Side-chain replacements in a nanobody against a PIN domain protein

The target is a ribonuclease PIN domain-containing protein from Candidatus Diapherotrites.

Target sequence: MIYILDAAALLNNESFRFEEGDRYYTTSGVLSEWRDVRSRILAQSGIAQGALIITDPCPVSIEITMEKAEQSGTRLGGNDISLIALAAEFHSRREKFIVLTDDYSVQNVLKKIGVEFRGVMHRKIKGHRSFKGQE

Starting nanobody, numbered sequentially along the chain: QVQLQESGGGLVQPGGSLRLSCAASGSISNFRVFGWYRQAPGKQREPVAISNSNGNTFYAEPVKGRFTISRDNAQNKVYLQMNSLKPEDTAVYYCWLRLRGGGPGSWGQGTQVTVSS

Here is the predicted structure of the unmutated complex.
């Protein structure tokens, strides 16, 4: 399974692990938010193992995401914008993936563009069901 | 279509500051998305800072914490405050915006920023 990670995926889930057979992506902006020792070590290990790939969106995707955020009335930080833009690129390529985020504002824009998302967990194997953002 | 004119470029030493201005014909409260792009010699034009009418803001990683995008609706201007300038910031800087109601975005003519000792 492909996952796109928001900053909270590591910051708010102390039980998070990079699982065999899954692939994980995030942006350089989200990577820079992982400043605590635990998150940095986990991210560095994920990168070294090839499980976590740092990828930034193209300019056109950022522009489109800014338009979508404006239309939805949603307030987002720059790292949220770049993460959503990356997700929109994966979506346009028809890749099967899930965005891991607890941020309601991010989720609102993901719904508008039809991107599947799931909340982050203290224990990854329990609790949340994924949501499709389109009807 | 909207016409854009940049100003405030120039030659500055490393560590210095510049403030770019972009004057727009018409009210910028009608803009949906606006920003600053730059193009260094031999490179593609790249985004520097992008914002929307709701105040959401994106900064490219190399400029985060050093550059600030803003606007003044009363003066119909968009600004880029550039602090702690580095030689790598040397480029032609372009103002860009897109109006509500669709259509292609508009570009300014560009202003040269050169950071050199």
């Amino acid at each position: 399974m492909i996952y796109i990670l928001d900053a909270a995926a590591l910051l708010n889930n102390e039980s998070f692990r990079f699982e065999e057979g899954d692939r994980y992506y995030t942006t350089s902006g989200v990577l820079s938010e992982w400043r605590d020792v635990r998150s940095r070590i986990l991210a560095q290990s994920g990168i070294a193992q090839g499980a976590l790939i740092i990828t930034d969106p193209c300019p056109v995707s950022i522009e489109i995401t800014m338009e979508k955020a404006e239309q939805s009335g949603t307030r987002l930080g720059g790292n949220d914008i770049s993460l959503i833009a990356l997700a929109a690129e994966f979506h346009s390529r028809r890749e099967k993936f899930i965005v891991l985020t607890d941020d309601y504002s991010v989720q609102n824009v993901l719904k508008k563009i039809g991107v599947e998302f799931r909340g982050v967990m203290h224990r990854k194997i329990k609790g949340h069901r994924s949501f499709k953002g389109q009807e | 279509q909207v016409q854009l004119q940049e100003s405030g470029g120039g030659l500055v030493q490393p560590g210095g500051s510049l403030r770019l201005s972009c004057a727009a014909s018409g009210s910028i409260s009608n803009f949906r998305v606006f920003g600053w792009y730059r193009q260094a010699p031999g490179k593609q034009r790249e985004p520097v800072a992008i914002s929307n009418s709701n105040g959401n803001t994106f900064y490219a990683e190399p400029v985060k914490g050093r550059f600030t995008i803003s606007r003044d609706n009363a003066q119909n201007k968009v600004y880029l405050q550039m602090n702690s300038l580095k030689p790598e910031d040397t480029a032609v800087y372009y103002c860009w915006l897109r109006l509500r109601g669709g259509g292609p975005g508009s570009w300014g003519q560009g202003t040269q920023v050169t950071v050199s000792s």

All structures and binding effects here are computed, not measured.

Problem: The binder's Asn56, in CDR2, hydrogen-bonds to the target backbone at Thr74 and Leu76. What does the replacement Asn56 to Tyr do?

Solution: The mutant is a better predicted binder and becomes the baseline. The nanobody shifts, and tyrosine keeps the Leu76 bond while lying against the target's Met66, Glu70, Arg75 and Ile81. The added buried surface may explain the gain.

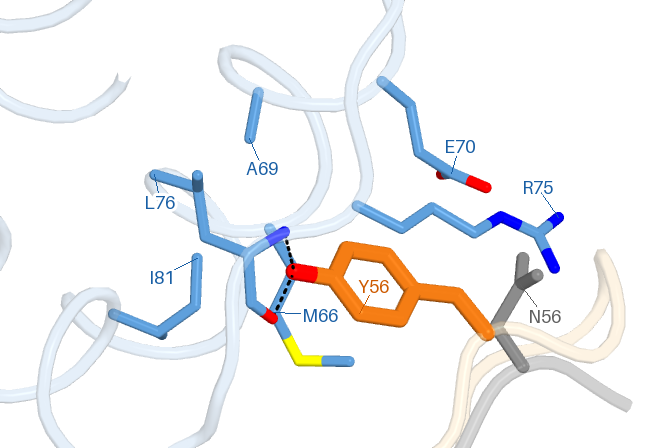
Asn56 to Tyr near target Met66, Arg75 and Leu76, with the old binder overlaid on the new pose (old side chain gray, new orange, target residues blue). Throughout, dashed lines are the polar contacts of just the one model drawn; the text counts only contacts that most of the models share.

Problem: The binder's Val33, in CDR1, touches target Glu63, Tyr56 sits as just described, and Thr57 has no lasting contact. What follows from Val33 to Leu, Tyr56 to Asn and Thr57 to Ile together?

Solution: This gives a better predicted binder, and all three replacements enter the baseline. The pose moves again. Leu33 reaches target Glu63, Met66 and Glu67, Asn56 regains its backbone bonds, and Ile57 grazes Met66 and Gly78. Leucine's longer reach may help, but no single replacement can be credited.

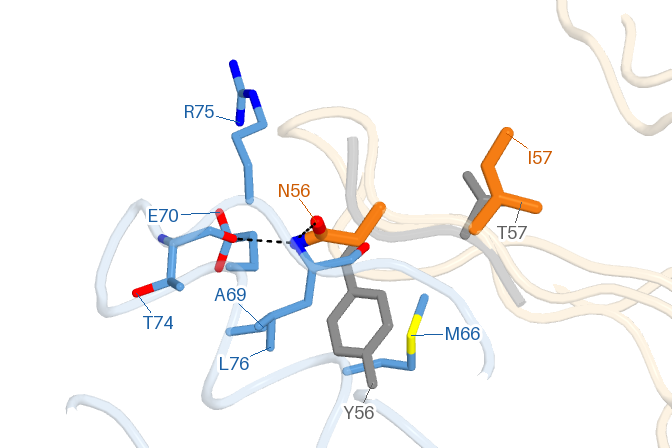
Tyr56 to Asn and Thr57 to Ile near target Met66, Thr74 and Leu76, with the old binder overlaid.

Problem: In CDR1, Arg32 rests against target Glu67 and forms a salt bridge with Glu70. How does Arg32 to Tyr fare?

Solution: It is a poorer predicted binder, so arginine stays. Tyrosine still meets Glu67, but a neutral ring cannot supply the salt bridge, which probably accounts for the loss.

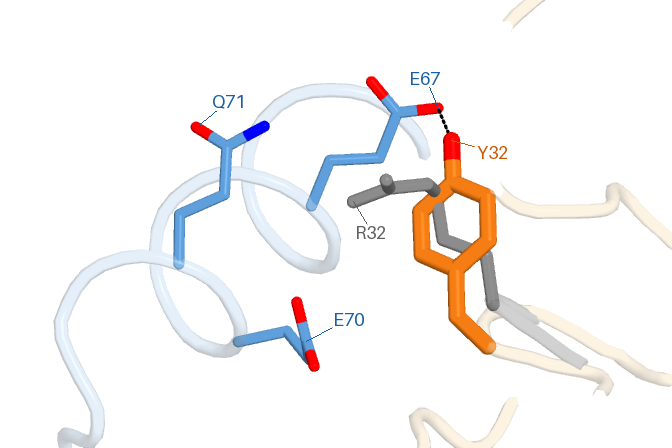
Arg32 to Tyr beside target Glu67, Glu70 and Gln71.

Problem: Phe58, in CDR2, leans on the target's Ile62. What happens with Phe58 to Leu?

Solution: The mutant is a much poorer predicted binder and is set aside. Leucine touches target Ile62, Gly78, Ile81 and Ser82, so the contacts alone do not explain this. Perhaps a flat ring fits the surface more snugly.

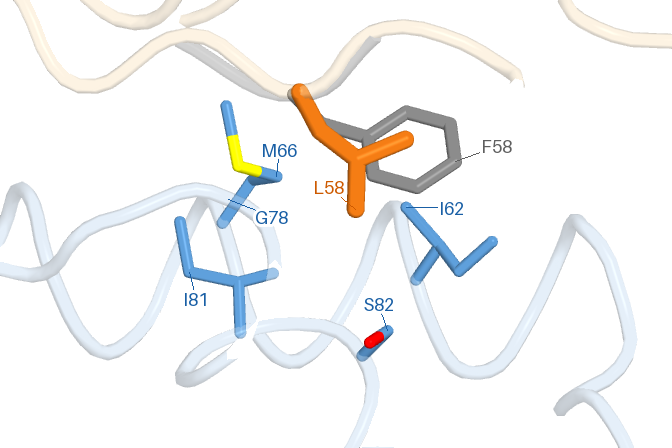
Phe58 to Leu among target Ile62, Gly78, Ile81 and Ser82.

Problem: Asn52, in CDR2, touches target Met66 and Glu70 and hydrogen-bonds to the Met66 backbone. What about Asn52 to Arg?

Solution: A far poorer predicted binder results, and the baseline stands. The mutant cannot be placed reliably on the target. Despite the nearby negative charge, arginine is probably too long for this space.

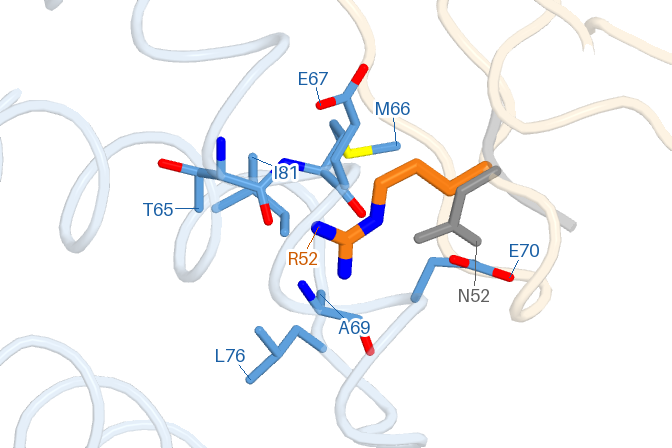
Asn52 to Arg near target Met66 and Glu70, overlaid on the earlier pose.

Problem: Within CDR2, Ser51 brushes target Met66, Asn52 bonds to that residue's backbone, and Asn56 bonds to the backbone of Thr74 and Leu76. What comes of combining Ser51 to Asp, Asn52 to Ser and Asn56 to Asp?

Solution: The combination is a poorer predicted binder and is dropped. Asp51 finds no stable partner, and Ser52 only skims target Met66 and Glu70. Asp56 keeps the Leu76 bond and forms a salt bridge with Arg75. Adding negative charge near an acidic helix may outweigh that bridge, though the effects cannot be separated.

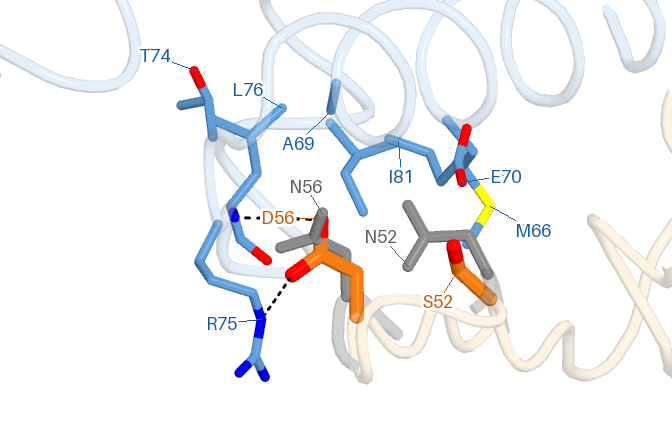
Asn52 to Ser and Asn56 to Asp near target Met66, Glu70, Arg75 and Leu76.

Problem: The binder's Asn52 still contacts target Met66 and Glu70, with its hydrogen bond to the Met66 backbone. What does Asn52 to Ala do?

Solution: Alanine makes a better predicted binder, which becomes the baseline. It touches only target Glu70, but the binder's Asn54 trades a backbone bond at Ala69 for one at Thr74, and Asn56 settles against Arg75. A small side chain may let CDR2 seat more closely.

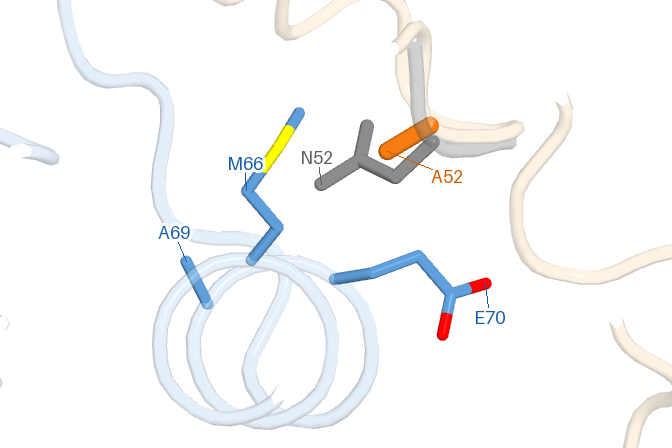
Asn52 to Ala beside target Met66, Ala69 and Glu70.

Problem: The binder's Asn56 now hydrogen-bonds to target Arg75 as well as the Thr74 and Leu76 backbone. How does Asn56 to Ile compare?

Solution: It is a much poorer predicted binder, and asparagine remains. Isoleucine contacts target Met66 and Ile81 instead, and the binder's Asn54 loses its Thr74 bond. Unlike asparagine or tyrosine, this side chain cannot hydrogen-bond to the target's loop, a likely reason for the drop.

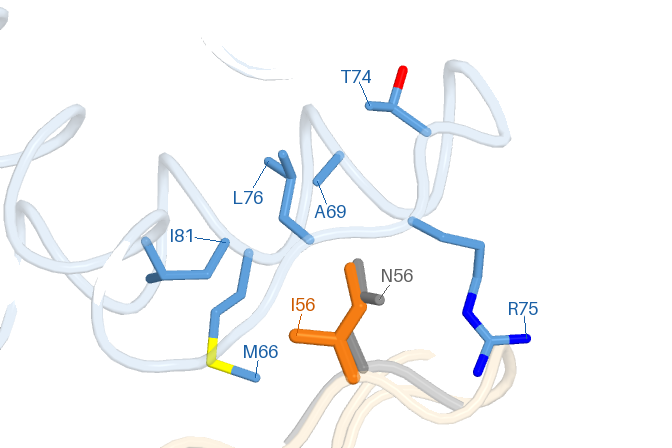
Asn56 to Ile near target Met66, Thr74, Leu76 and Ile81.

Problem: Gly55, in CDR2, makes only glancing contact with target Arg75. What is the effect of Gly55 to Pro?

Solution: Proline yields a far poorer predicted binder and is not kept. It presses against Arg75, but the binder's Asn54 loses its backbone hydrogen bond to that residue. The rigid ring probably prevents a turn shape that glycine allows.

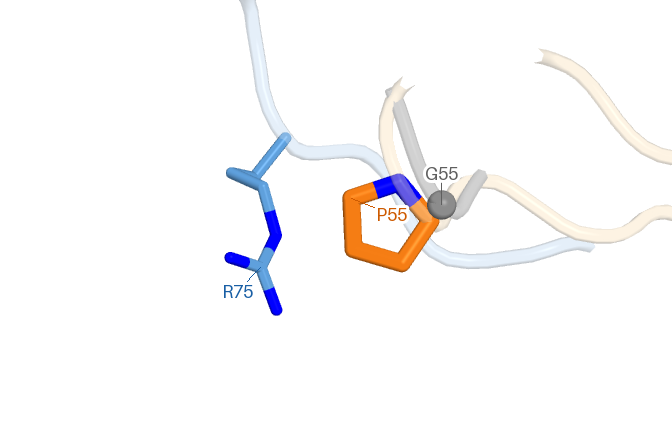
Gly55 to Pro beside target Arg75.

Problem: Arg100, in CDR3, forms a salt bridge with target Glu70. What happens with Arg100 to Lys?

Solution: The mutant is about as good a predicted binder, and the baseline is unchanged. Lysine only brushes Glu70, suggesting that this particular bridge is dispensable, at least while the positive charge remains.

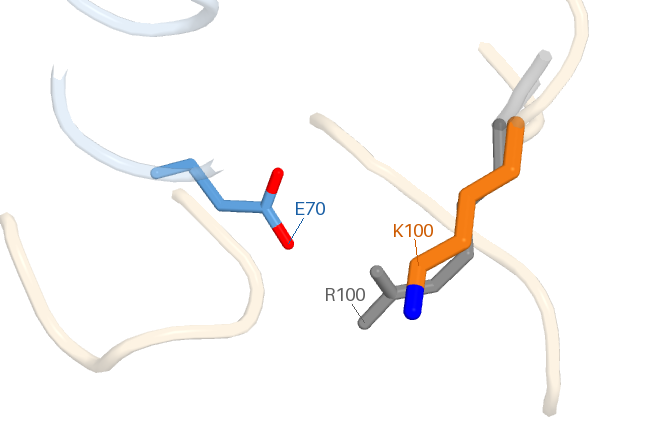
Arg100 to Lys beside target Glu70.

Problem: Ile50, in CDR2, rests on target Met66, while Arg98 and Arg100, in CDR3, form salt bridges with Glu63 and Glu70 respectively. What follows from Ile50 to Thr, Arg98 to Tyr and Arg100 to Gly?

Solution: Together they make a much poorer predicted binder, and none is retained. No dependable pose emerges. Losing both positive charges and a hydrophobic side chain could each contribute.

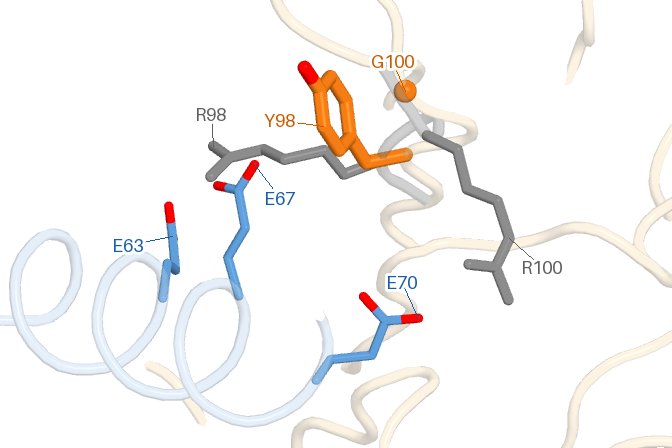
Arg98 to Tyr and Arg100 to Gly near target Glu63, Glu67 and Glu70, overlaid on the earlier pose.

Problem: With Ala52 in place, the binder's Arg32 lies along target Glu67, Glu70 and Gln71, still bridging to Glu70. How does Arg32 to Tyr fare here?

Solution: This time it is a far poorer predicted binder, and arginine stays. Tyrosine covers the same residues and hydrogen-bonds to Gln71, which apparently cannot make up for the missing charge.

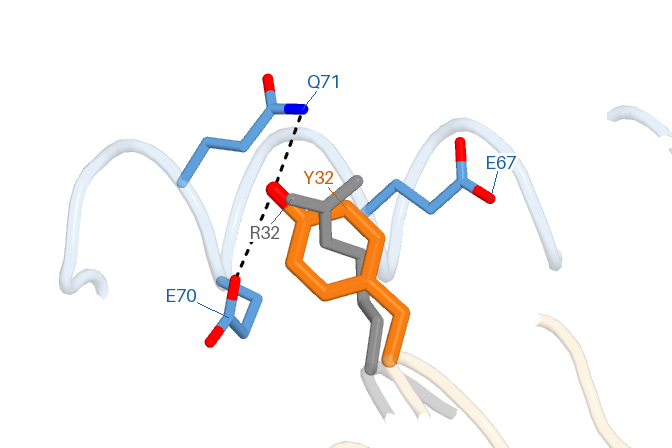
Arg32 to Tyr near target Glu67, Glu70 and Gln71.

Problem: The binder's Ile50 sits against target Met66. What does Ile50 to Val do?

Solution: The mutant is a poorer predicted binder and is discarded. Valine still reaches Met66 but, one carbon smaller, probably fills the space less well.

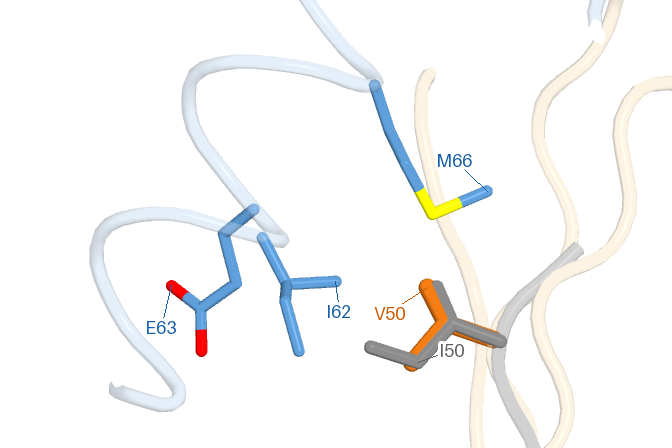
Ile50 to Val near target Ile62, Glu63 and Met66.

Problem: The binder's Ala52 touches target Glu70. What about Ala52 to Gln?

Solution: Glutamine gives a much poorer predicted binder, so alanine remains. As with arginine here, the placement on the target becomes uncertain, again suggesting too little room for a long side chain.

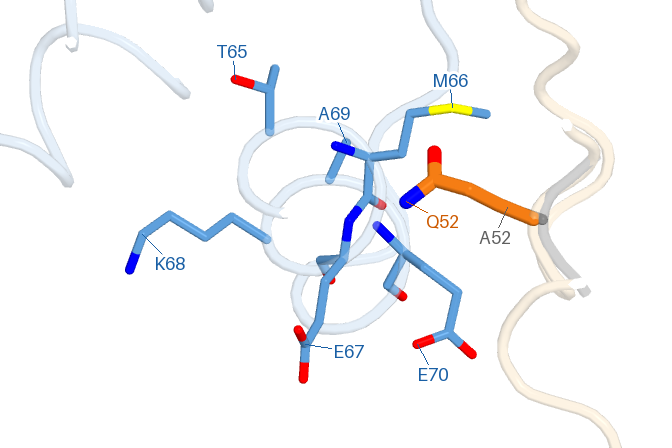
Ala52 to Gln near target Met66, Ala69 and Glu70, overlaid on the earlier pose.

Problem: Return to the binder's Ile50 and its contact with target Met66. How does Ile50 to Asn compare?

Solution: It is a far poorer predicted binder and is left behind. The Met66 contact persists, but burying a polar amide against methionine probably costs more than trimming the side chain to valine.

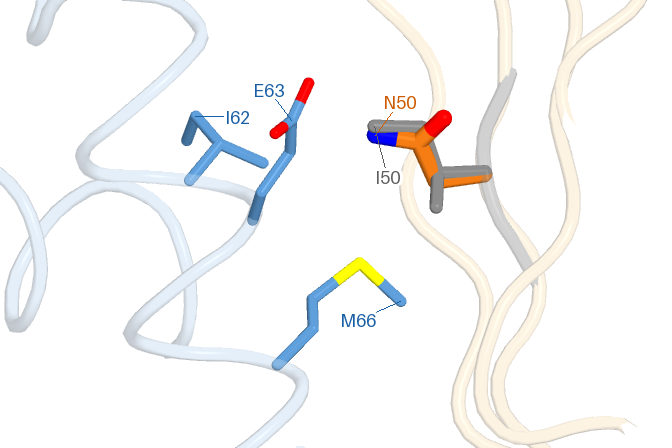
Ile50 to Asn near target Ile62, Glu63 and Met66.

Problem: Leu33, in CDR1, lies against target Glu63 and Met66. What happens with Leu33 to Asn?

Solution: The result is a much poorer predicted binder, and leucine stays. Asparagine hydrogen-bonds to Glu63 but leaves Met66, the nanobody shifts, and its Arg32 loses the Glu70 salt bridge. Leucine's hydrophobic contact may help hold CDR1 in position.

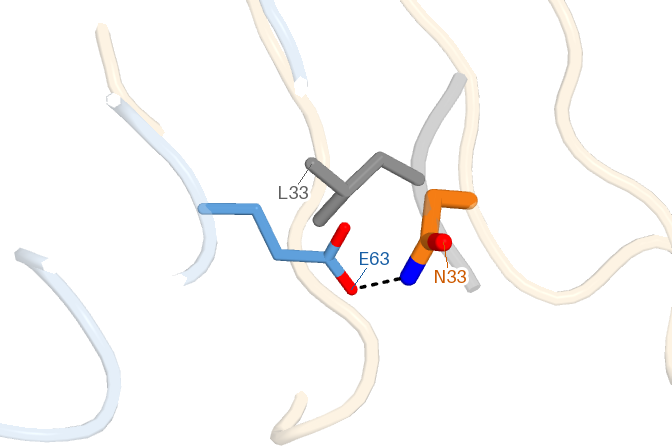
Leu33 to Asn beside target Glu63, with the old binder overlaid.

The best design carries Val33 to Leu, Asn52 to Ala and Thr57 to Ile. It is a far better predicted binder than the starting nanobody, and its interface is modelled with confidence.

Final sequence: QVQLQESGGGLVQPGGSLRLSCAASGSISNFRLFGWYRQAPGKQREPVAISASNGNIFYAEPVKGRFTISRDNAQNKVYLQMNSLKPEDTAVYYCWLRLRGGGPGSWGQGTQVTVSS

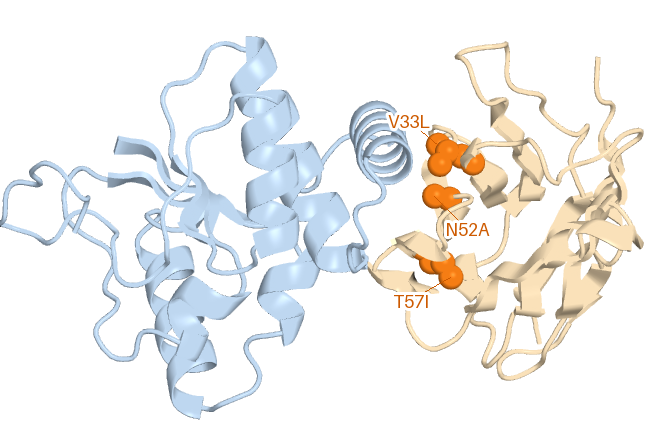
The final complex, with the target pale blue, the binder pale orange and side chains that differ from the start as orange spheres.

The predictions favor a binder that covers the target's Met66 with hydrophobic side chains: leucine at 33, isoleucine at 50 and phenylalanine at 58, which also meets Ile62. Around this patch they favor positive charge, with Arg32 facing target Glu70 and arginine or lysine at 100. The binder's Arg98, Tyr37 and Trp96 engage target Glu63, though none is tested alone.

In CDR2, the predictions favor alanine at 52, glycine at 55 and a side chain at 56, such as asparagine, that hydrogen-bonds to the target's Thr74 to Leu76 loop. They argue against long side chains at 52, polar ones at 33 or 50, proline at 55, isoleucine at 56, leucine at 58 and trading the charge at 32 for tyrosine's ring.